# Reading an antibody interface with ribosomal protein bS6

The starting design is an antibody Fv set against the small ribosomal subunit protein bS6 from Chloroflexota.

Target sequence: MSERIRNYELIMALSPVANDDEASNILEGISGYIKEQGGDIEEQEIWGIRRLSFPVDDFHEGNYVRTLLKMNSLKTQEFNKILEANQEVLIHMITKVS

Starting design: VH: EVQLQESGAELMKPGASVKISCKATGYTFTLDDIEWIKQRPGHSLEWIGEIDPSEDKIYYNEKVKGKVTFTADASSNTAYMQLSSLTSEDSAVYYCARLQDYIDYWGQGTTLTVSS VL: DIELTQSPATLSVTPGDSVSLSCRASQSVDSYIHWYQQKSHESPRLLIKYDDELESGIPSRFSGSGSGTDFTLSINSVETEDFGVYFCQQITDTQITFGGGTKLDIK

Modelled complex:
């Protein structure tokens, strides 16, 4: 059996008060984790500041980033937990895509 | 609502072949793997293998290699498992199941009885 | 290959009792245990995913815990609908493995 690599879409809302350097560092750390787990980044698109559907940590806006990635499906729950523990990531959603 | 509907019960003679179907509804068929699991009466669940319908990737448990063949038809959202050279040890309930990152939905099971 | 050993093989209890079901992996790997319930003449149903996350719609009397090689499914105050067989399961890059099951019977 080969690795269980699948395609995912990751939507994140980053802290709106993180400056460009801080946001870049956050994204580099996340990209580094994905690559360390044998994954790859196919596309990353910064959508910018948008309104949240509900407040998170008293923020009503977030800096949205869309990432298309490959990752081992067995590592996605650990990745979810890492993103949940990151205070600069207000909201995230990982969705399997074809 | 996600649903996996398996084909009906089968009564077969030794040496025959049988093909069990698993029709998926309620989700995009090609996004998730279909697992096949065997359960003999009074026994645990035994993983047979899986098929990834998006790329027709197939993985068999080494213990059943040569016994089973998986196929999938994306146009009908149906996965198939064929069992060959049937013996009484193949008598079992066979489940299909959907694997995202974990198995979340199971078919109702197909009972296969191979006469002795 | 990873083996999952469940114990005990059978538990006989009275409704209202609290129980713990054990699942032991033959070696520690970076993976999670999932728990399934199978009632008589039914397909399995997911109860607990990722060691300790309760599946939507599953009563809160069910809980999971453990790490490494030792994992536990707990049922607080067993109800009559809980009788059946419980399986632990692990997924690796090469295999999907089920435990032998623990049968929860009425005393």
């Amino acid at each position: 059996m080969s690795e269980r690599i699948r395609n995912y879409e990751l939507i994140m809302a980053l802290s709106p008060v993180a400056n460009d350097d801080e946001a870049s560092n956050i994204l580099e750390g996340i990209s580094g984790y994905i690559k360390e787990q044998g994954g790859d980044i196919e596309e990353q698109e910064i959508w910018g500041i948008r309104r949240l559907s509900f407040p998170v940590d008293d923020f009503h806006e977030g800096n949205y980033v869309r990432t298309l990635l490959k990752m081992n499906s067995l590592k996605t729950q650990e990745f979810n937990k890492i993103l949940e523990a990151n205070q600069e990531v207000l909201i995230h959603m990982i969705t399997k895509v074809s | 609502e996600v649903q996996l509907q398996e084909s009906g019960a089968e009564l077969m003679k030794p040496g025959a072949s049988v093909k069990i179907s698993c029709k998926a509804t309620g989700y995009t068929f090609t996004l998730d793997d279909i697992e096949w699991i065997k359960q003999r009466p009074g026994h645990s669940l035994e993983w047979i293998g899986e098929i990834d319908p998006s790329e027709d990737k197939i993985y068999y448990n080494e213990k059943v290699k040569g016994k089973v063949t998986f196929t999938a038809d994306a146009s009908s959202n149906t996965a198939y498992m064929q069992l060959s050279s049937l013996t009484s040890e193949d008598s079992a309930v066979y489940y299909c199941a959907r694997l995202q990152d974990y198995i979340d939905y199971w078919g109702q099971g197909t009972t296969l009885t191979v006469s002795s | 290959d990873i083996e999952l050993t469940q114990s005990p093989a059978t538990l006989s209890v009275t409704p209202g009792d609290s129980v713990s079901l054990s699942c032991r992996a033959s070696q520690s790997v970076d993976s999670y245990i999932h728990w399934y319930q199978q009632k008589s003449h039914e397909s399995p149903r997911l109860l607990i995913k990722y060691d300790d996350e309760l599946e939507s719609g599953i009563p809160s009397r069910f809980s999971g815990s453990g790490s490494g090689t030792d994992f536990t499914l707990s049922i607080n105050s067993v109800e009559t609908e809980d009788f059946g067989v419980y399986f632990c399961q692990q997924i690796t890059d090469t295999q999907i493995t089920f435990g032998g099951g623990t049968k929860l019977d009425i005393k």

Numbering runs sequentially along each chain. VH faces a basic patch, where its D32, D33 and E50 form salt bridges with target K96, R6 and R4, respectively. VL lies mainly along a helix, with its Y32, Y50 and E53 around target Q77.

All structures and effects here are computed predictions of the interface, not measurements. Each round edits the parent, meaning the best design so far.

## Around the target's N-terminal segment

Problem, round 1. VH D52, in CDR-H2, only grazes target R6. Does D52->Y reduce predicted affinity?

Solution. No, it seems to rise greatly, and this becomes the parent. The tyrosine rests against R6, probably offering a broad aromatic face that suits arginine's flat guanidinium group. VL D93 gains a backbone hydrogen bond to target R4, while VH L31 loses its own to target K96.

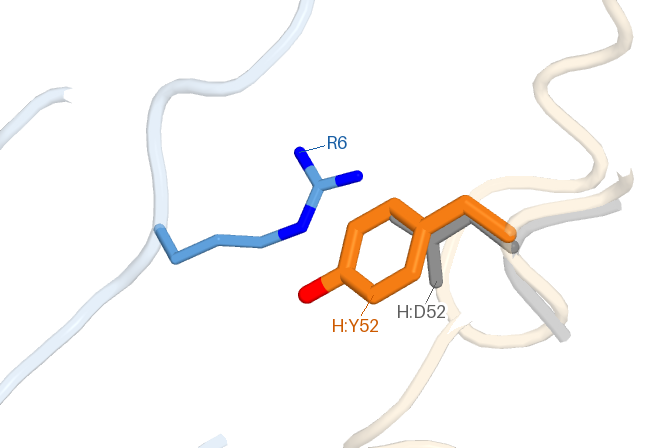
VH D52->Y beside target R6, with the old side chain gray, the new one orange and the target blue. The close-ups each come from a single predicted structure, whose polar contacts are dashed; the text goes by what most predictions agree on, which may be fewer bonds.

Problem, round 2. VH D33 forms salt bridges with target R4 and R6, and VH K57 bonds to target E3's side chain and backbone. What's the likely effect of D33->Y with K57->Y?

Solution. Likely a large loss in binding, with no reliable placement on the target. Removing complementary charges may be the cause, though neither edit is isolated.

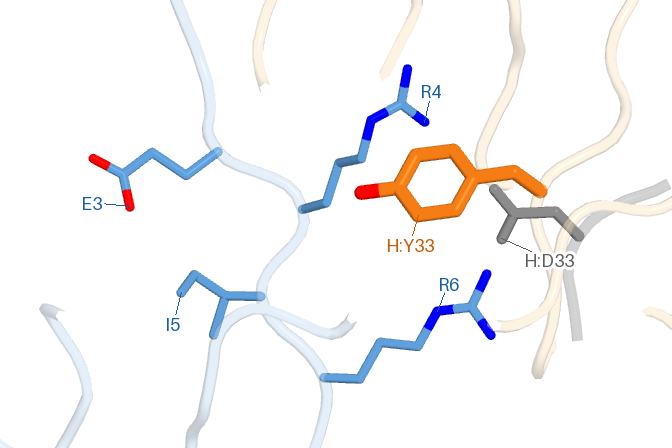
VH D33->Y with target E3, R4, I5 and R6.

Problem, round 3. VL T94, in CDR-L3, brushes target E3. In the model, does T94->N tighten or loosen the complex?

Solution. It loosens the modelled complex greatly, leaving the pose uncertain. So faint an original contact does not explain this.

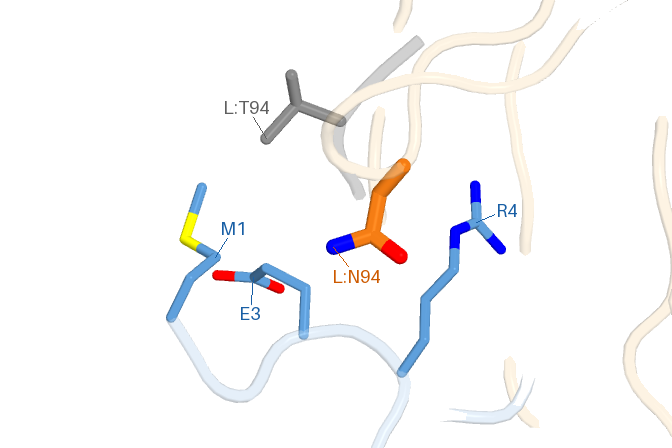
VL T94->N laid onto the parent's pose, with target M1, E3 and R4.

Problem, round 4. VH Y52 rests against target R6, and VH Q100, in CDR-H3, skims target K96. Does Y52->W with Q100->D reduce predicted affinity?

Solution. No, it seems to increase, and both edits pass into the new parent. W52 keeps the R6 contact, D100 forms a salt bridge with K96, and VH D101 settles against target Y8. The larger ring, the added charge pairing or both could be responsible.

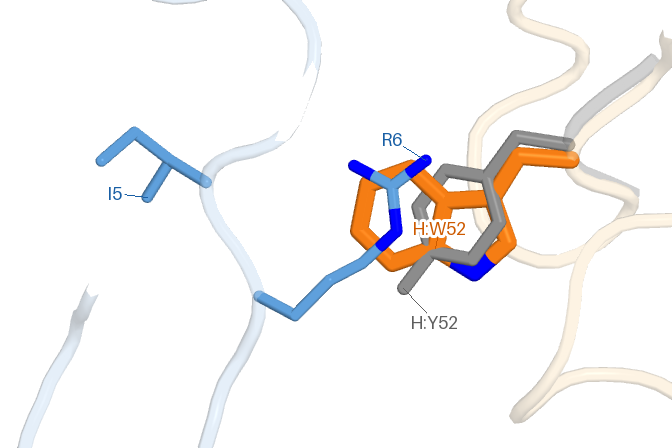
VH Y52->W with target I5 and R6.

## The VL loops

Problem, round 5. VL S31, in CDR-L1, has no lasting target contact. What's the likely effect of S31->N?

Solution. Likely a large loss in binding. N31 just reaches target Q77, while neighboring VL Y32 leaves target Q77 and E78 for L74. VH D101 also stops nestling against target Y8. The bigger side chain may disturb how the loop meets the helix.

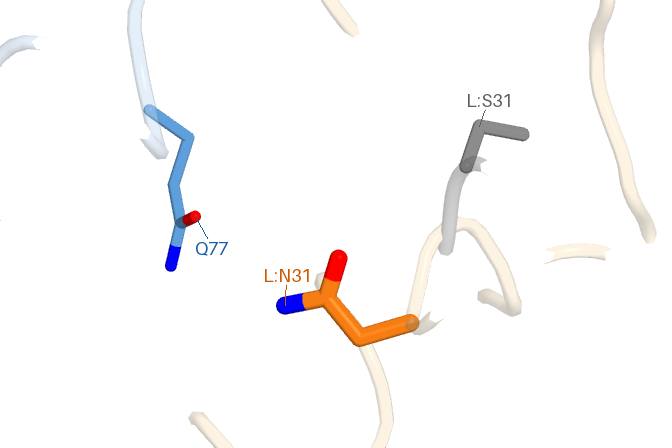
VL S31->N near target Q77, with the parent laid onto the new pose.

Problem, round 6. In the current parent, VL T94 makes no consistent target contact. Does T94->N tighten or loosen the modelled complex now?

Solution. It loosens the modelled complex sharply. N94 finds no partner either, but the pose shifts and VL Y32 loses its hydrogen bond to target E78. Threonine's branched side chain may help shape CDR-L3.

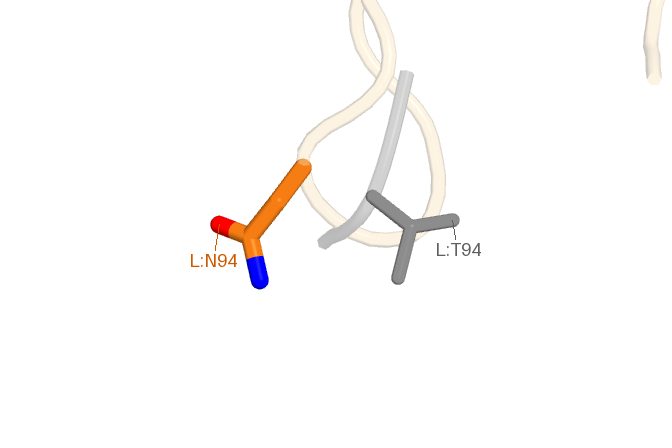
VL T94->N, with the parent laid onto the new pose and no target residue near enough to draw.

Problem, round 7. VL Q95 lightly touches target R4. Does Q95->L reduce predicted affinity?

Solution. No, it seems steady, and the parent stays. L95 is just as marginal. VH K57, VH Y59 and VL D93 gain contacts with target E3, perhaps offsetting the loss of VL Y32's bond to target E78.

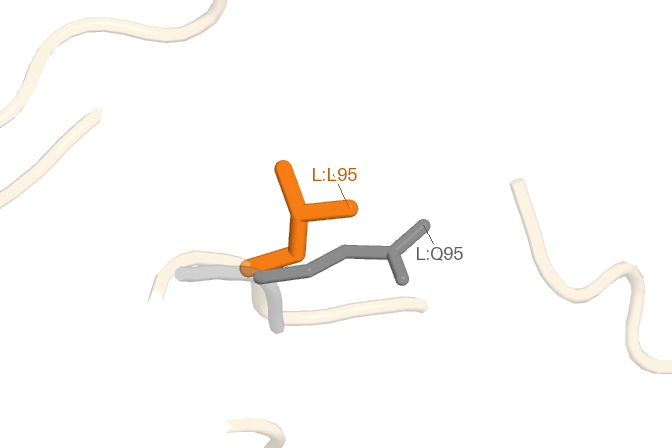
VL Q95->L, with no target residue near enough to draw.

## The VH loops and their VL neighbors

Problem, round 8. VH D32, in CDR-H1, forms a salt bridge with target K96. What's the likely effect of D32->G?

Solution. Likely a loss in binding. Glycine makes no lasting contact, and VH D33 loses its bridge to target R4, although VH W52 now reaches that arginine. The basic patch appears to favor an acid here.

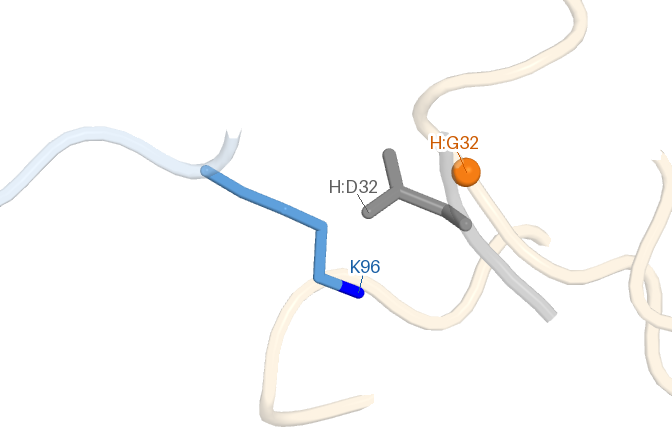
VH D32->G beside target K96.

Problem, round 9. VH W52 lies against target R6, while VL T94 has no regular partner. Does W52->Y with T94->N tighten or loosen the modelled complex?

Solution. It loosens the modelled complex greatly, and no dependable pose emerges. T94->N alone was very costly, so this says little about tyrosine versus tryptophan.

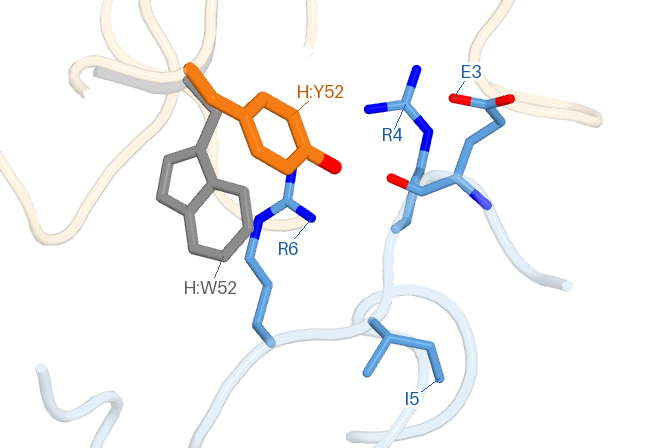
VH W52->Y laid onto the parent's pose, with target E3, R4, I5 and R6.

Problem, round 10. VH D32 pairs with target K96, and VL Y32 leans on target Q77 and hydrogen-bonds to E78. Does VH D32->Y with VL Y32->R reduce predicted affinity?

Solution. Yes, it seems to fall steeply. The new tyrosine touches K96 but cannot form a salt bridge. The arginine contacts target L74, bonding to its backbone, but sits near the like-charged K75. VH D101 also loses target Y8 and S73. Either edit could contribute.

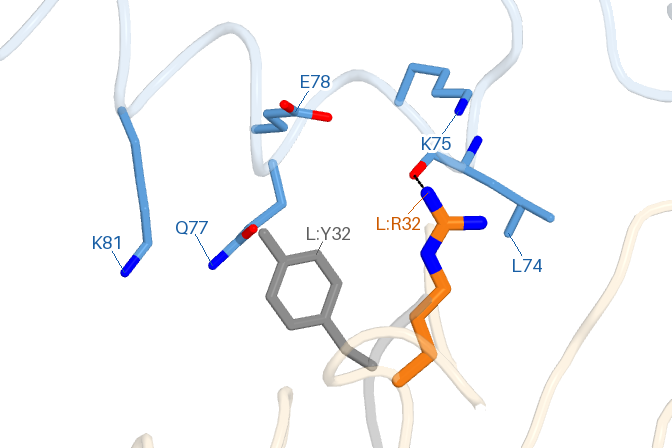
VL Y32->R with target L74, K75, Q77, E78 and K81.

Problem, round 11. VH S54, in CDR-H2, has no stable target contact. What's the likely effect of S54->K?

Solution. Likely no real change in binding, so the parent stays. K54 hydrogen-bonds to the backbone of target S98, while VL Y32 loses its bond to target E78. A bond at the chain's end, probably exposed to water, may be worth little.

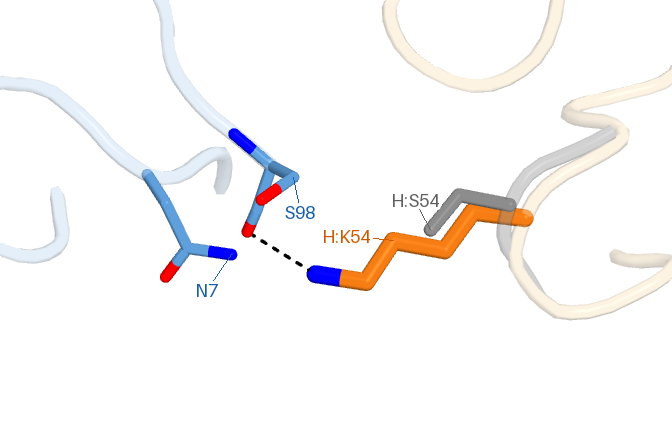
VH S54->K with target N7 and S98.

Problem, round 12. Neither VL S31 nor VL T94 holds a target contact. Does S31->N with T94->N tighten or loosen the modelled complex?

Solution. It loosens the modelled complex greatly, as each edit did alone. N31 grazes target Q77 and K81, and N94 stays unengaged. VL Y32 again moves to target L74, suggesting the same disturbance as in round 5.

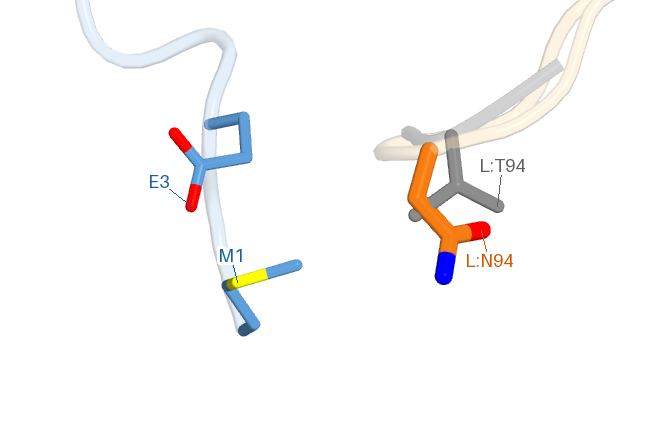
VL T94->N with target M1 and E3.

Problem, round 13. VH L99, in CDR-H3, brushes target R4 and K96. Does L99->V reduce predicted affinity?

Solution. Yes, it seems to decrease. The shorter valine loses those contacts, and VH D101 abandons target Y8 and S73 for L74. Leucine's shape may help position the loop.

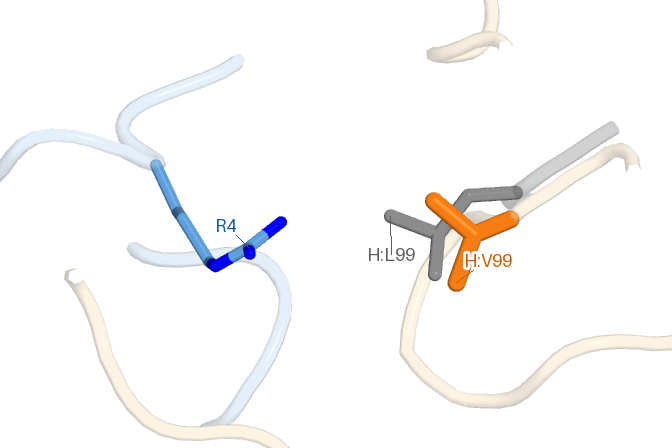
VH L99->V near target R4.

Problem, round 14. VH L99 skims target R4 and K96, and VL D93 hydrogen-bonds to target N72. What's the likely effect of L99->Q with D93->S?

Solution. Likely a large loss in binding. Q99 keeps the faint contacts, but S93 gives up N72 and only grazes target E3, R4 and L74. VH D33 loses target R4, and VH L31 loses target S98. The missing polar bonds may matter, but the edits' shares are unknown.

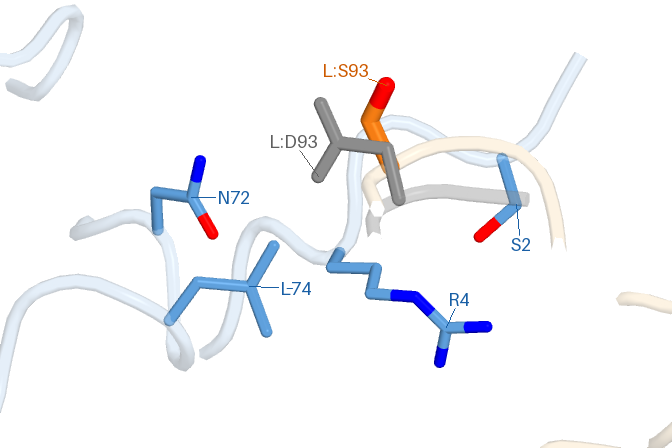
VL D93->S with target S2, R4, N72 and L74.

Problem, round 15. VH L31 lies against target K96, V97 and S98, and VL Y32 engages target Q77 and E78. Does L31->M with Y32->D tighten or loosen the modelled complex?

Solution. It loosens the modelled complex greatly, with no trustworthy pose. Aspartate lacks the ring and might repel E78, though the more flexible methionine could also contribute.

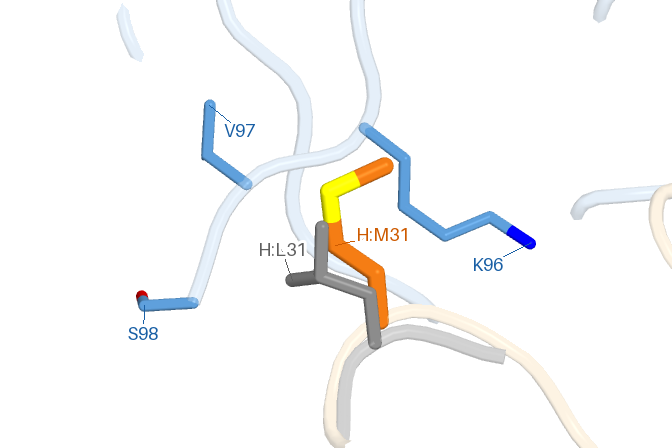
VH L31->M laid onto the parent's pose, with target K96, V97 and S98.

Problem, round 16. VH D33 bridges target R4 and R6, and VL Y50, in CDR-L2, rests on target Q77. Does D33->A with Y50->D reduce predicted affinity?

Solution. Yes, it seems to drop sharply, and the binder cannot be placed reliably. Losing the charge on the basic patch, the ring on the helix or both could explain it.

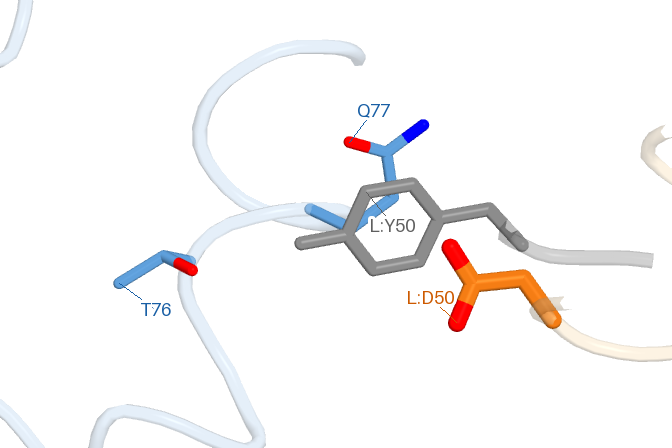
VL Y50->D with target T76 and Q77.

## Around target R4

Problem, round 17. VH Y59 has no persistent target contact, and VH L99 grazes target R4 and K96. What's the likely effect of Y59->R with L99->R?

Solution. Likely a large loss in binding, with a shifted pose. R59 finds no partner. R99 and VH D100 make backbone hydrogen bonds to R4, but R99 also presses a like charge against it, and VH E50 and VL T92 lose their bonds to R4. Repulsion is plausible, though neither edit is isolated.

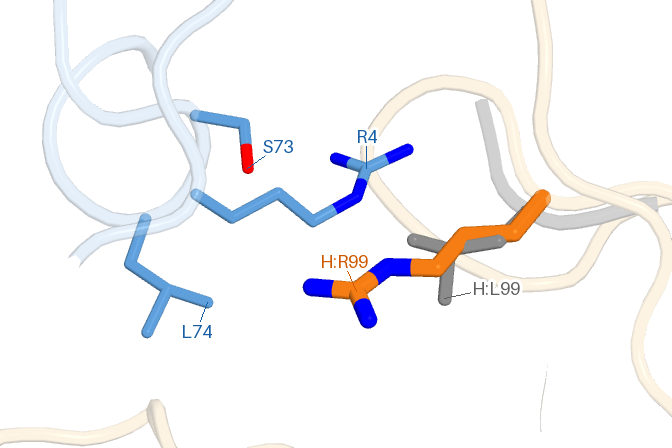
VH L99->R with target R4, S73 and L74.

Problem, round 18. VL D93 hydrogen-bonds to target N72. Does D93->G tighten or loosen the modelled complex?

Solution. It loosens the modelled complex. The N72 bond disappears, and the backbones of VL G93 and T94 bond to target R4 in place of VL T92. Aspartate probably helps hold the loop in register.

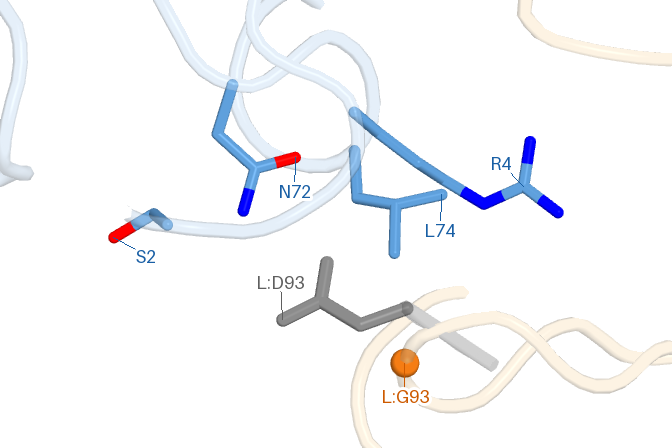
VL D93->G with target S2, R4, N72 and L74.

## What this target wants

The best design comes from round 4 and carries VH D52->W and Q100->D. It is predicted to bind far better than the start, with moderate confidence in its interface.

Final design: VH: EVQLQESGAELMKPGASVKISCKATGYTFTLDDIEWIKQRPGHSLEWIGEIWPSEDKIYYNEKVKGKVTFTADASSNTAYMQLSSLTSEDSAVYYCARLDDYIDYWGQGTTLTVSS VL: DIELTQSPATLSVTPGDSVSLSCRASQSVDSYIHWYQQKSHESPRLLIKYDDELESGIPSRFSGSGSGTDFTLSINSVETEDFGVYFCQQITDTQITFGGGTKLDIK

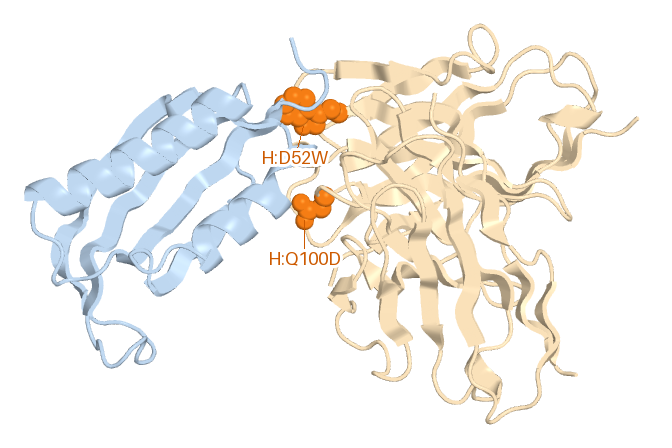
The final complex, with the target pale blue, the binder pale orange and the changed side chains as orange spheres.

The predictions favor acids facing target R4, R6 and K96, supplied by VH D32, D33, E50, D100 and D101, with an aromatic ring at VH 52 against R6. VH L31 covers the target's C-terminus, and VH L99 appears to support CDR-H3.

On the VL side, they favor keeping Y32 and Y50 against target Q77, and D93 bonded to target N72. The evidence for these tyrosines, and for VH D33 and L31, comes from contacts and paired edits only.

The predictions argue against asparagine at VL 31 or 94, glycine at VH 32 or VL 93, and valine at VH 99. Less directly, they discourage placing arginine beside the target's positive charges. VH 54 and VL 95 tolerate the edits tried but show no predicted gain.